Reading a nanobody interface with SdhE

The starting design is a 123-residue nanobody modelled against helices and loops of SdhE, an FAD assembly factor from Alphaproteobacteria. All structures and binding effects here are computed, and none has been tested by experiment.

Target sequence: MTNKEILKKQIIYRSTHRGTKEMDLLLGNFVKKNIGKFTDSELKDLENLLEIDDEILLKWFFGKNNKNLVPLSKISKMFKEFKS

Starting nanobody: EVQLLESGGGEVQPGGSLRLSCAASGFAIDDKPTSWYRQAPGKQREWVSTILRGGLTLYAESVKGRFTISRDNAKNTLYLQMSSLRAEDTAVYYCATVAHLYGGGYGNRPKYWGQGTLVTVKP

The predicted pose of the binder on its target:
């Protein structure tokens, strides 16, 4: 198993086992659908996103006045636009 | 044993500046995301700012542009530089970190907290 394959498995686990049902579904589904096509740089951006507290992520994701709460990256933009 | 110890609180005039410090022990300050929270009298504790392992910083909207989070890895210390202080910034300020990065429960909510340091912005 390559280092990249190990990293992807860790990322999938972290996105589906956060302990917040809403974010386990939303972030978990986003990661599983898209992770196969991510570059190393995009995987690093995804790791940064996964470090953020779910209260902060939920406020950012659903809040209209919180657009700047999470720094813009290709990954954060893709996640913000994710619908299922 | 993870320990966090805040200092640098005090009284300040509106528009003034103050720097808070949080000395960490039991872990390296750049191995986990570390955060500042605050709690005003009669209010729930609220998130202020976070610095991620790689150095990326996040701010609550109410403090963005006025507060700067930073750290010094050699001193194992987290900082919050506060400027343009307002009466509503009066609170006990806490630093905090997670138990671990994976499977931390409750969406990576902090598990370890300092004792707090009081910041009072005079009317």
């Amino acid at each position: 198993m390559t280092n990249k394959e190990i990293l992807k498995k860790q990322i999938i686990y972290r996105s589906t086992h956060r302990g917040t049902k809403e974010m386990d579904l939303l972030l978990g589904n986003f990661v599983k659908k898209n992770i196969g096509k991510f570059t190393d740089s995009e995987l690093k951006d995804l790791e940064n996103l996964l470090e953020i507290d779910d209260e902060i992520l939920l406020k950012w994701f659903f809040g209209k006045n919180n657009k700047n709460l999470v720094p813009l990256s290709k990954i954060s933009k893709m996640f913000k636009e994710f619908k299922s | 044993e993870v320990q966090l110890l805040e200092s640098g609180g005090g009284e300040v005039q509106p528009g003034g500046s103050l720097r808070l410090s949080c000395a960490a022990s039991g872990f390296a300050i750049d191995d986990k995301p570390t955060s500042w929270y605050r709690q005003a009298p009669g209010k729930q504790r609220e998130w202020v700012s976070t610095i991620l392992r790689g150095g990326l910083t996040l701010y609550a909207e109410s403090v963005k542009g006025r507060f700067t989070i930073s750290r010094d890895n050699a001193k194992n210390t987290l900082y919050l530089q506060m400027s343009s202080l307002r009466a509503e910034d009066t609170a006990v300020y806490y630093c905090a970190t997670v138990a671990h990065l994976y499977g931390g429960g409750y969406g990576n909510r902090p598990k370890y907290w300092g004792q707090g340091t009081l910041v009072t912005v005079k009317p």

Numbering is sequential along each chain, not by an antibody scheme. In the binder's CDR2, L52 rests against target N48 and E51, R53 forms a salt bridge with E51, and L56 and L58 meet target P71. Framework W47 covers target I56 and L69. In CDR3, Y102 lies against target R14, while G107 and N108 hydrogen-bond to the target's backbone. Each mutant is made from, and compared with, the best design so far.

Y59F removes the hydroxyl from a CDR2 tyrosine that grazes target L69. Against the starting design, predicted binding is equivalent. Phenylalanine makes the same marginal contact, so the hydroxyl seems to contribute little.

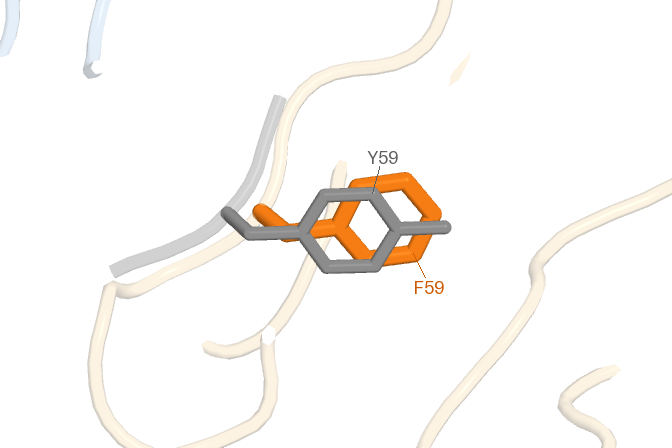
Y59F, with the old side chain gray and the new one orange; target residues, blue in close-ups, are too distant to appear here. Dashes in these pictures mark polar contacts in a single prediction; some don't hold up in repeat predictions, and the text doesn't count them.

L58F enlarges a CDR2 leucine that sits against target I52 and P71. The computed verdict is improved binding, and L58F is carried forward. The ring keeps both contacts and also reaches target I56, probably filling this hydrophobic patch more completely.

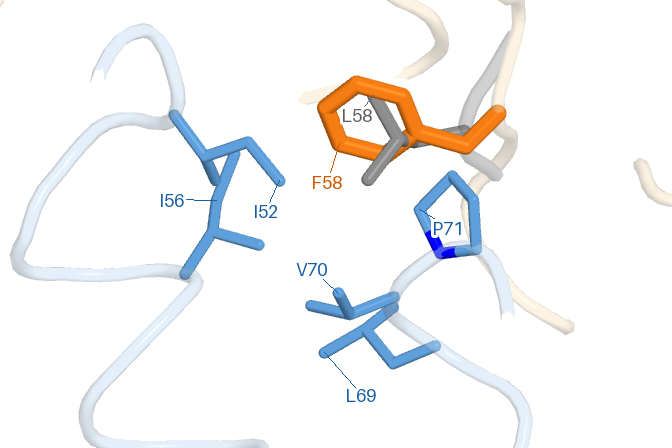
L58F with target I52, I56, L69, V70 and P71.

Y106W replaces a CDR3 tyrosine that brushes target R18 and G19. In modelled binding, the mutant is essentially unchanged. Its backbone hydrogen-bonds to that of target R18, but neither this bond nor the larger ring brings an evident benefit.

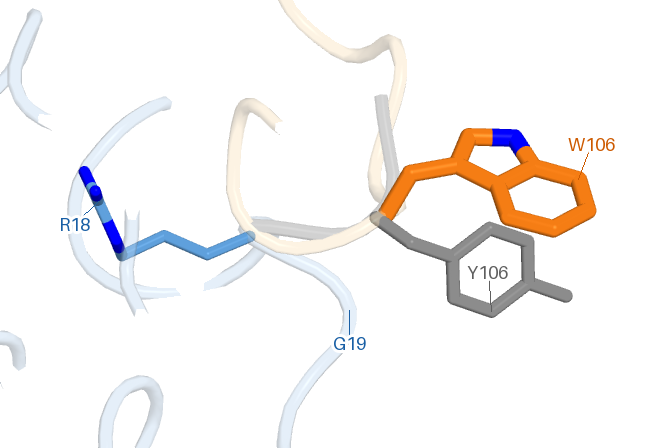
Y106W with target R18 and G19.

F58R puts a charge where the binder's ring meets target I52, I56 and P71. Against the best design so far, predicted binding is far weaker. Arginine lies along target L69, V70 and P71, leaving both isoleucines, and binder K64 loses its hydrogen bond to target N68. Lost hydrophobic packing is the likely cost.

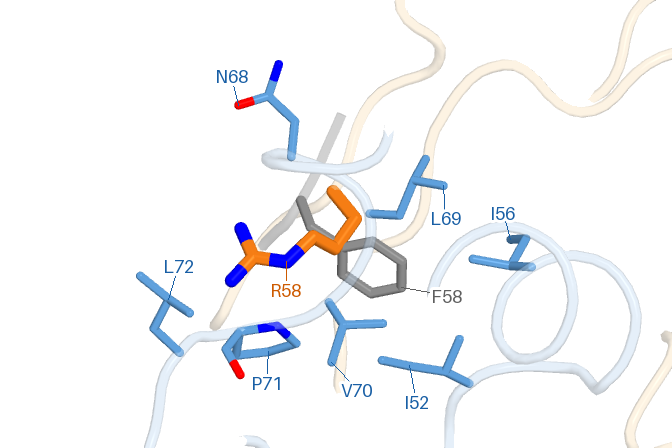
F58R with target I52, I56 and the N68 to L72 stretch.

G107S adds a side chain to the CDR3 glycine whose backbone bonds to those of target R18 and D54. The modelled verdict is reduced binding. The pose shifts, serine finds no lasting contact, and binder N108 bonds to target R18 and T20 instead of L50. This close backbone approach may leave room only for glycine.

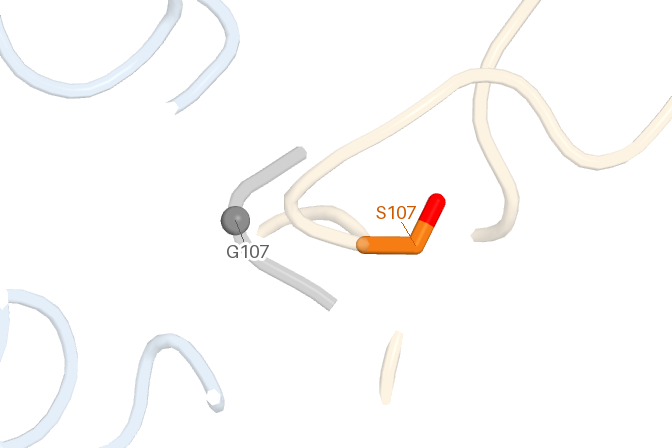
G107S, with the earlier binder overlaid on the new pose.

P33S changes a CDR1 proline that skims target E51. The mutant's predicted binding is impaired. Serine touches E51 just as lightly, but binder R53 loses a salt bridge to target E47 present in the L58F design. Proline's rigidity may help position the neighbouring loops.

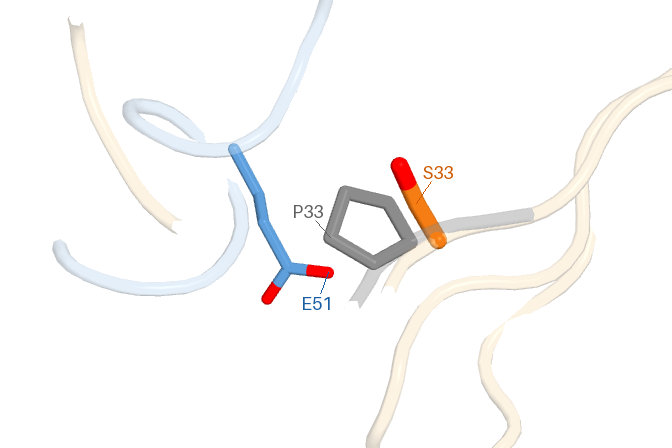
P33S with target E51.

R109Y replaces a CDR3 arginine in faint contact with target D53. Compared with the best design so far, computed binding is equivalent. The new residue bonds to D53 through its backbone, an interaction that needs no particular side chain.

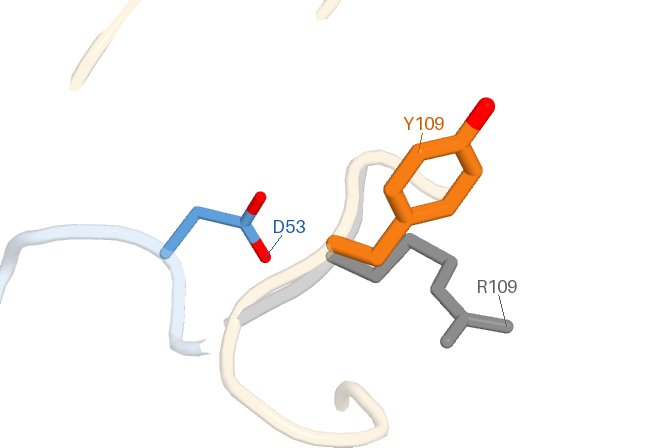
R109Y with target D53.

N108W replaces the CDR3 asparagine that now hydrogen-bonds to the backbone of target L50 and E51. The predicted verdict is greatly reduced binding. The mutant cannot be placed reliably, so its contacts are unknown. A bulky indole probably cannot stand in for a small amide tucked against backbone.

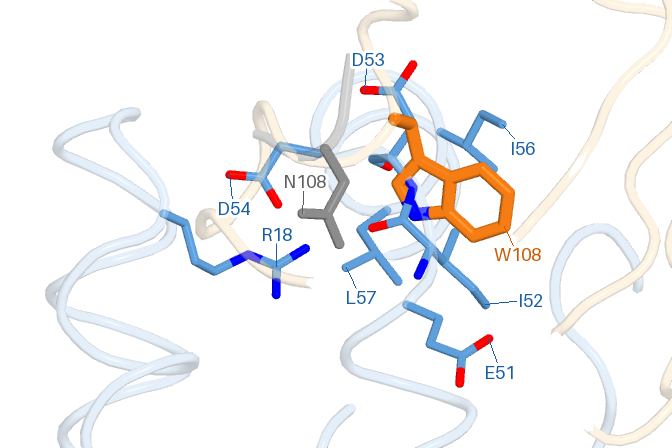
N108W overlaid on the earlier pose, with target R18, E51, I52, D53 and D54.

R53N shortens and neutralizes the CDR2 arginine that pairs with target E47 and E51, close to the like-charged R14. Modelled binding is severely impaired, and no dependable pose emerges. The salt bridges presumably outweigh any repulsion from R14.

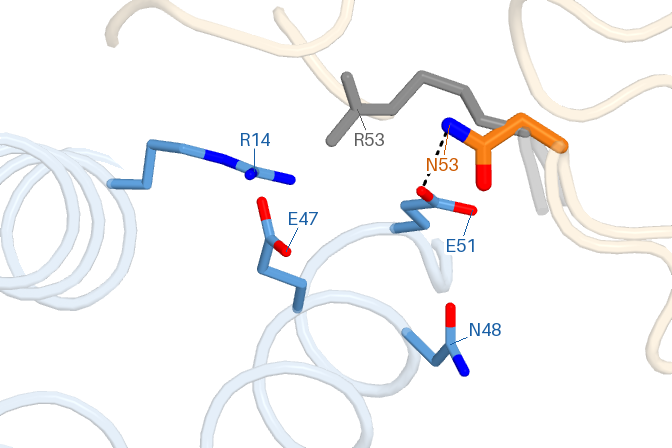
R53N with target R14, E47, N48 and E51.

G105W adds a large ring to a CDR3 glycine that scarcely reaches target R18. Relative to the best design so far, predicted binding is equivalent. The contact stays marginal, although binder G104 gains a backbone bond with target H17. The ring probably points away from the target.

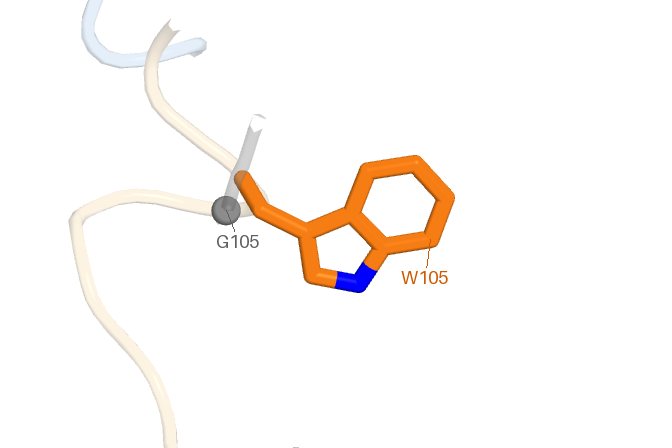
Close-up of G105W.

G103N alters a CDR3 glycine that grazes target Y13 and H17. The computed verdict is essentially unchanged binding. Asparagine finds no steady partner, which suggests a peripheral position.

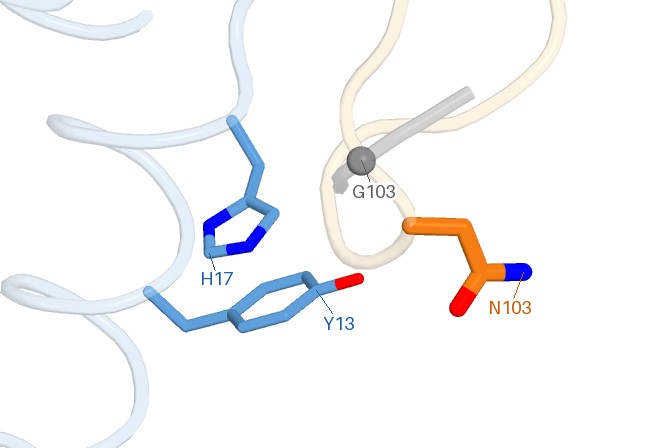
G103N with target Y13 and H17.

L101W enlarges a CDR3 leucine resting on target E51. The mutant is expected to bind about as well. Tryptophan leans on target R14 instead, binder P33 settles against E51, and binder R53 loses its bridge to target E47. Gains and losses may cancel, and losing that bridge seems insufficient to explain the P33S result.

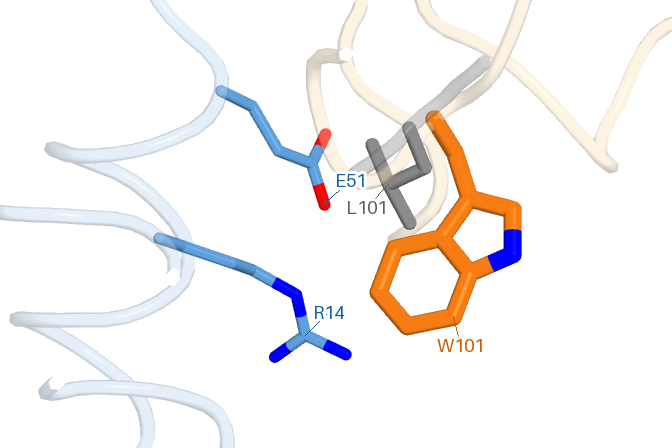
L101W with target R14 and E51.

G107I puts a branched side chain on the binder glycine that pairs with target R18 and D54. Against the best design so far, modelled binding is far weaker. Both backbone bonds disappear, and isoleucine only brushes target R14 and R18. A penalty larger than serine's is consistent with crowding.

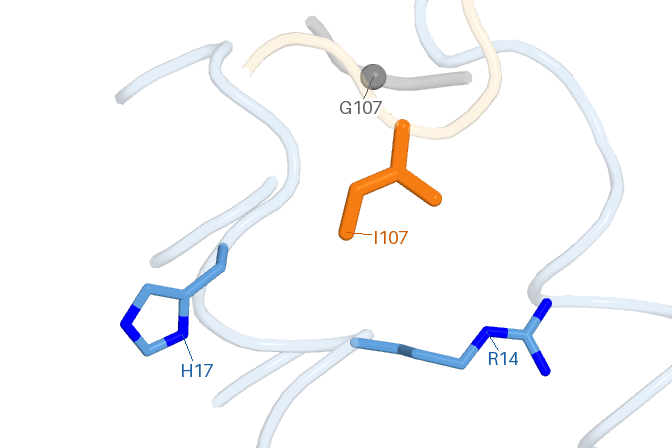
G107I with target R14 and H17, the earlier binder overlaid on the new pose.

P33H puts histidine in place of the CDR1 proline lightly touching target E51. The predicted verdict is sharply reduced binding, with no trustworthy pose. Proline's slight contact does not explain this; as with serine, loop shape may suffer, here with added bulk.

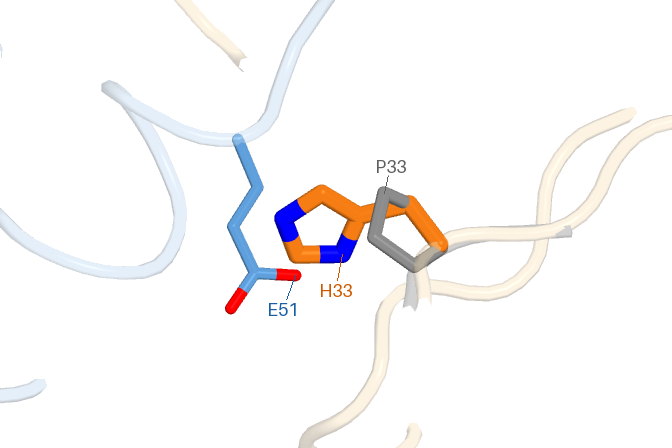
P33H overlaid on the earlier pose, with target E51.

F58Y adds a hydroxyl to the binder ring covering target I52, I56 and P71. Computed binding is about the same, so phenylalanine stays. Tyrosine keeps the same contacts, suggesting that the aromatic ring is what matters.

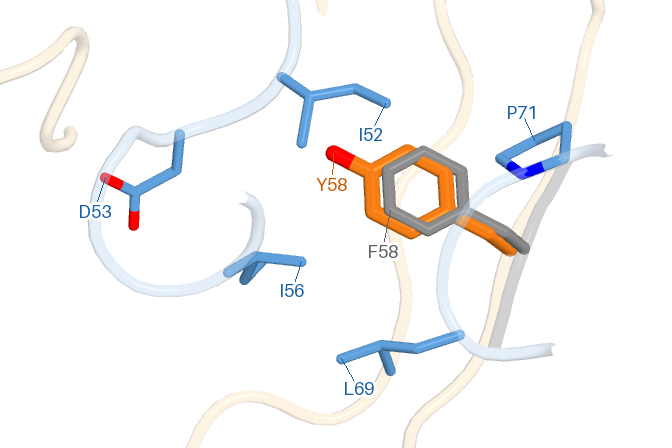
F58Y with target I52, D53, I56, L69 and P71.

Y102I replaces the CDR3 tyrosine lying against target R14. Compared with the best design so far, predicted binding is weaker. The pose shifts and isoleucine's backbone bonds to target Y13, while binder N108 takes over from G107 in bonding to target R18 and D54. A flat ring against arginine may help keep the loop in register.

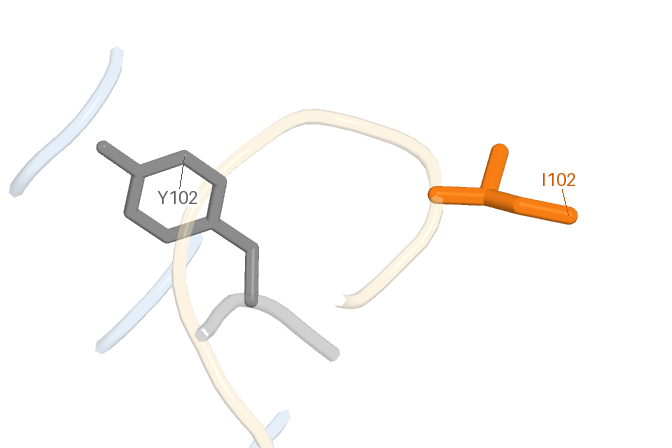
Y102I, with the earlier binder overlaid on the new pose.

Y106D puts an acid in place of the CDR3 tyrosine that skims target R18 and G19. The modelled verdict is improved binding, making L58F+Y106D the best design so far. Aspartate pairs backbone to backbone with target R18, and binder R109 gains a salt bridge to target E55. Tryptophan makes the same backbone bond without benefit, so negative charge near R18 or the new bridge is a likelier cause.

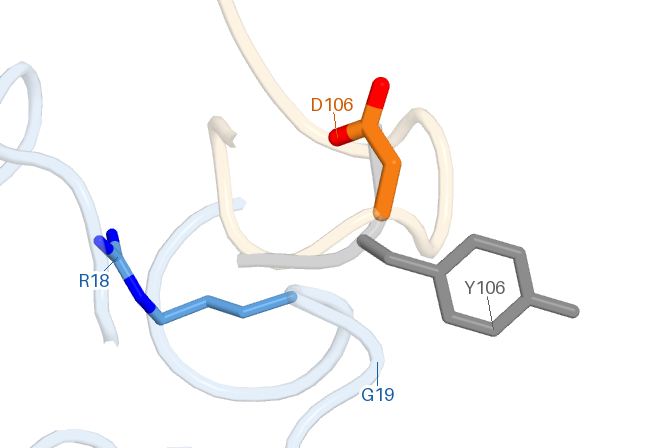
Y106D with target R18 and G19.

G107W places the largest side chain on the binder glycine still bonded to target R18 and D54. Predicted binding is severely impaired, and the complex has no reliable arrangement. As with serine and isoleucine, the side chain probably obstructs the backbone pairing.

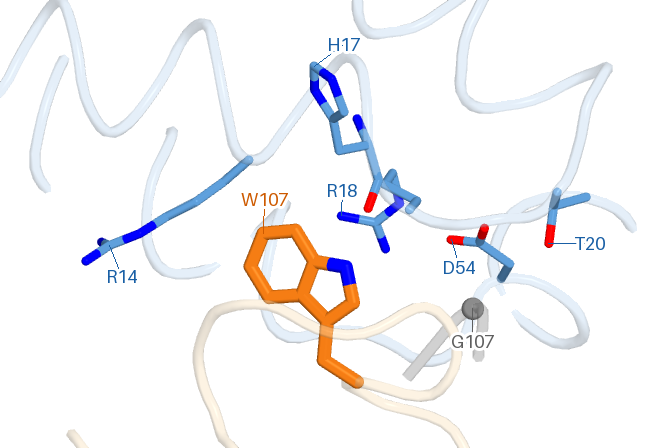
G107W overlaid on the earlier pose, with target R14, H17, R18, T20 and D54.

G54S changes a CDR2 glycine with no persistent target contact. Against the best design so far, predicted binding is stronger, and the mutation is kept. Serine hydrogen-bonds to target N48, and binder Y102 gains bonds to target R14 and E47. Binder L52 leaves target E51, and the bridge from binder R109 to target E55 is lost. The new hydrogen bonds plausibly outweigh those losses.

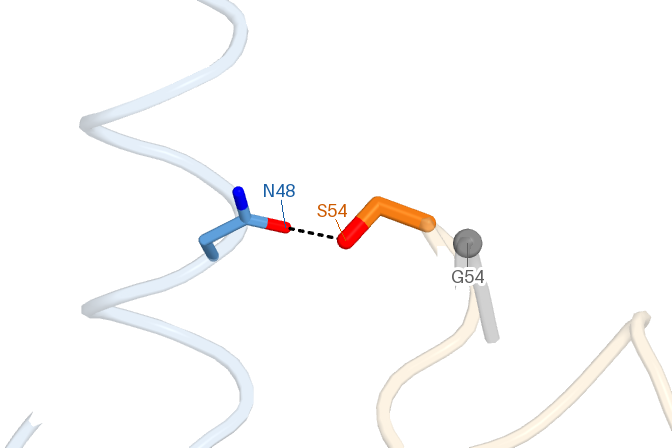
G54S with target N48.

The best design overall is G54S+L58F+Y106D, which has a confidently modelled interface and is predicted to bind far better than the start.

Final nanobody: EVQLLESGGGEVQPGGSLRLSCAASGFAIDDKPTSWYRQAPGKQREWVSTILRSGLTFYAESVKGRFTISRDNAKNTLYLQMSSLRAEDTAVYYCATVAHLYGGGDGNRPKYWGQGTLVTVKP

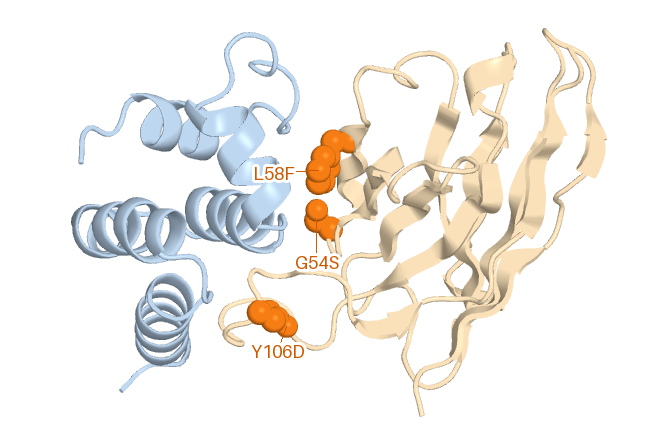
The final complex, with the target pale blue, the binder pale orange and the side chains of G54S+L58F+Y106D as orange spheres.

For this target, the predictions favor an aromatic ring at binder position 58, phenylalanine or tyrosine, over target I52, I56 and P71, alongside framework W47. They favor arginine at binder 53 to meet target E47 and E51, and serine at binder 54 to reach target N48. In CDR3 they favor tyrosine at 102 against target R14, aspartate at 106 near target R18, and glycine at 107 with asparagine at 108 to bond closely to the target's backbone. Binder P33 is best retained, perhaps for loop shape.

The predictions argue against a side chain at binder 107, bulk at 108, positive charge at 58, and loss of the charge at 53 or the ring at 102. The mutations tried at binder 59, 101, 103, 105 and 109 are tolerated but bring no expected gain.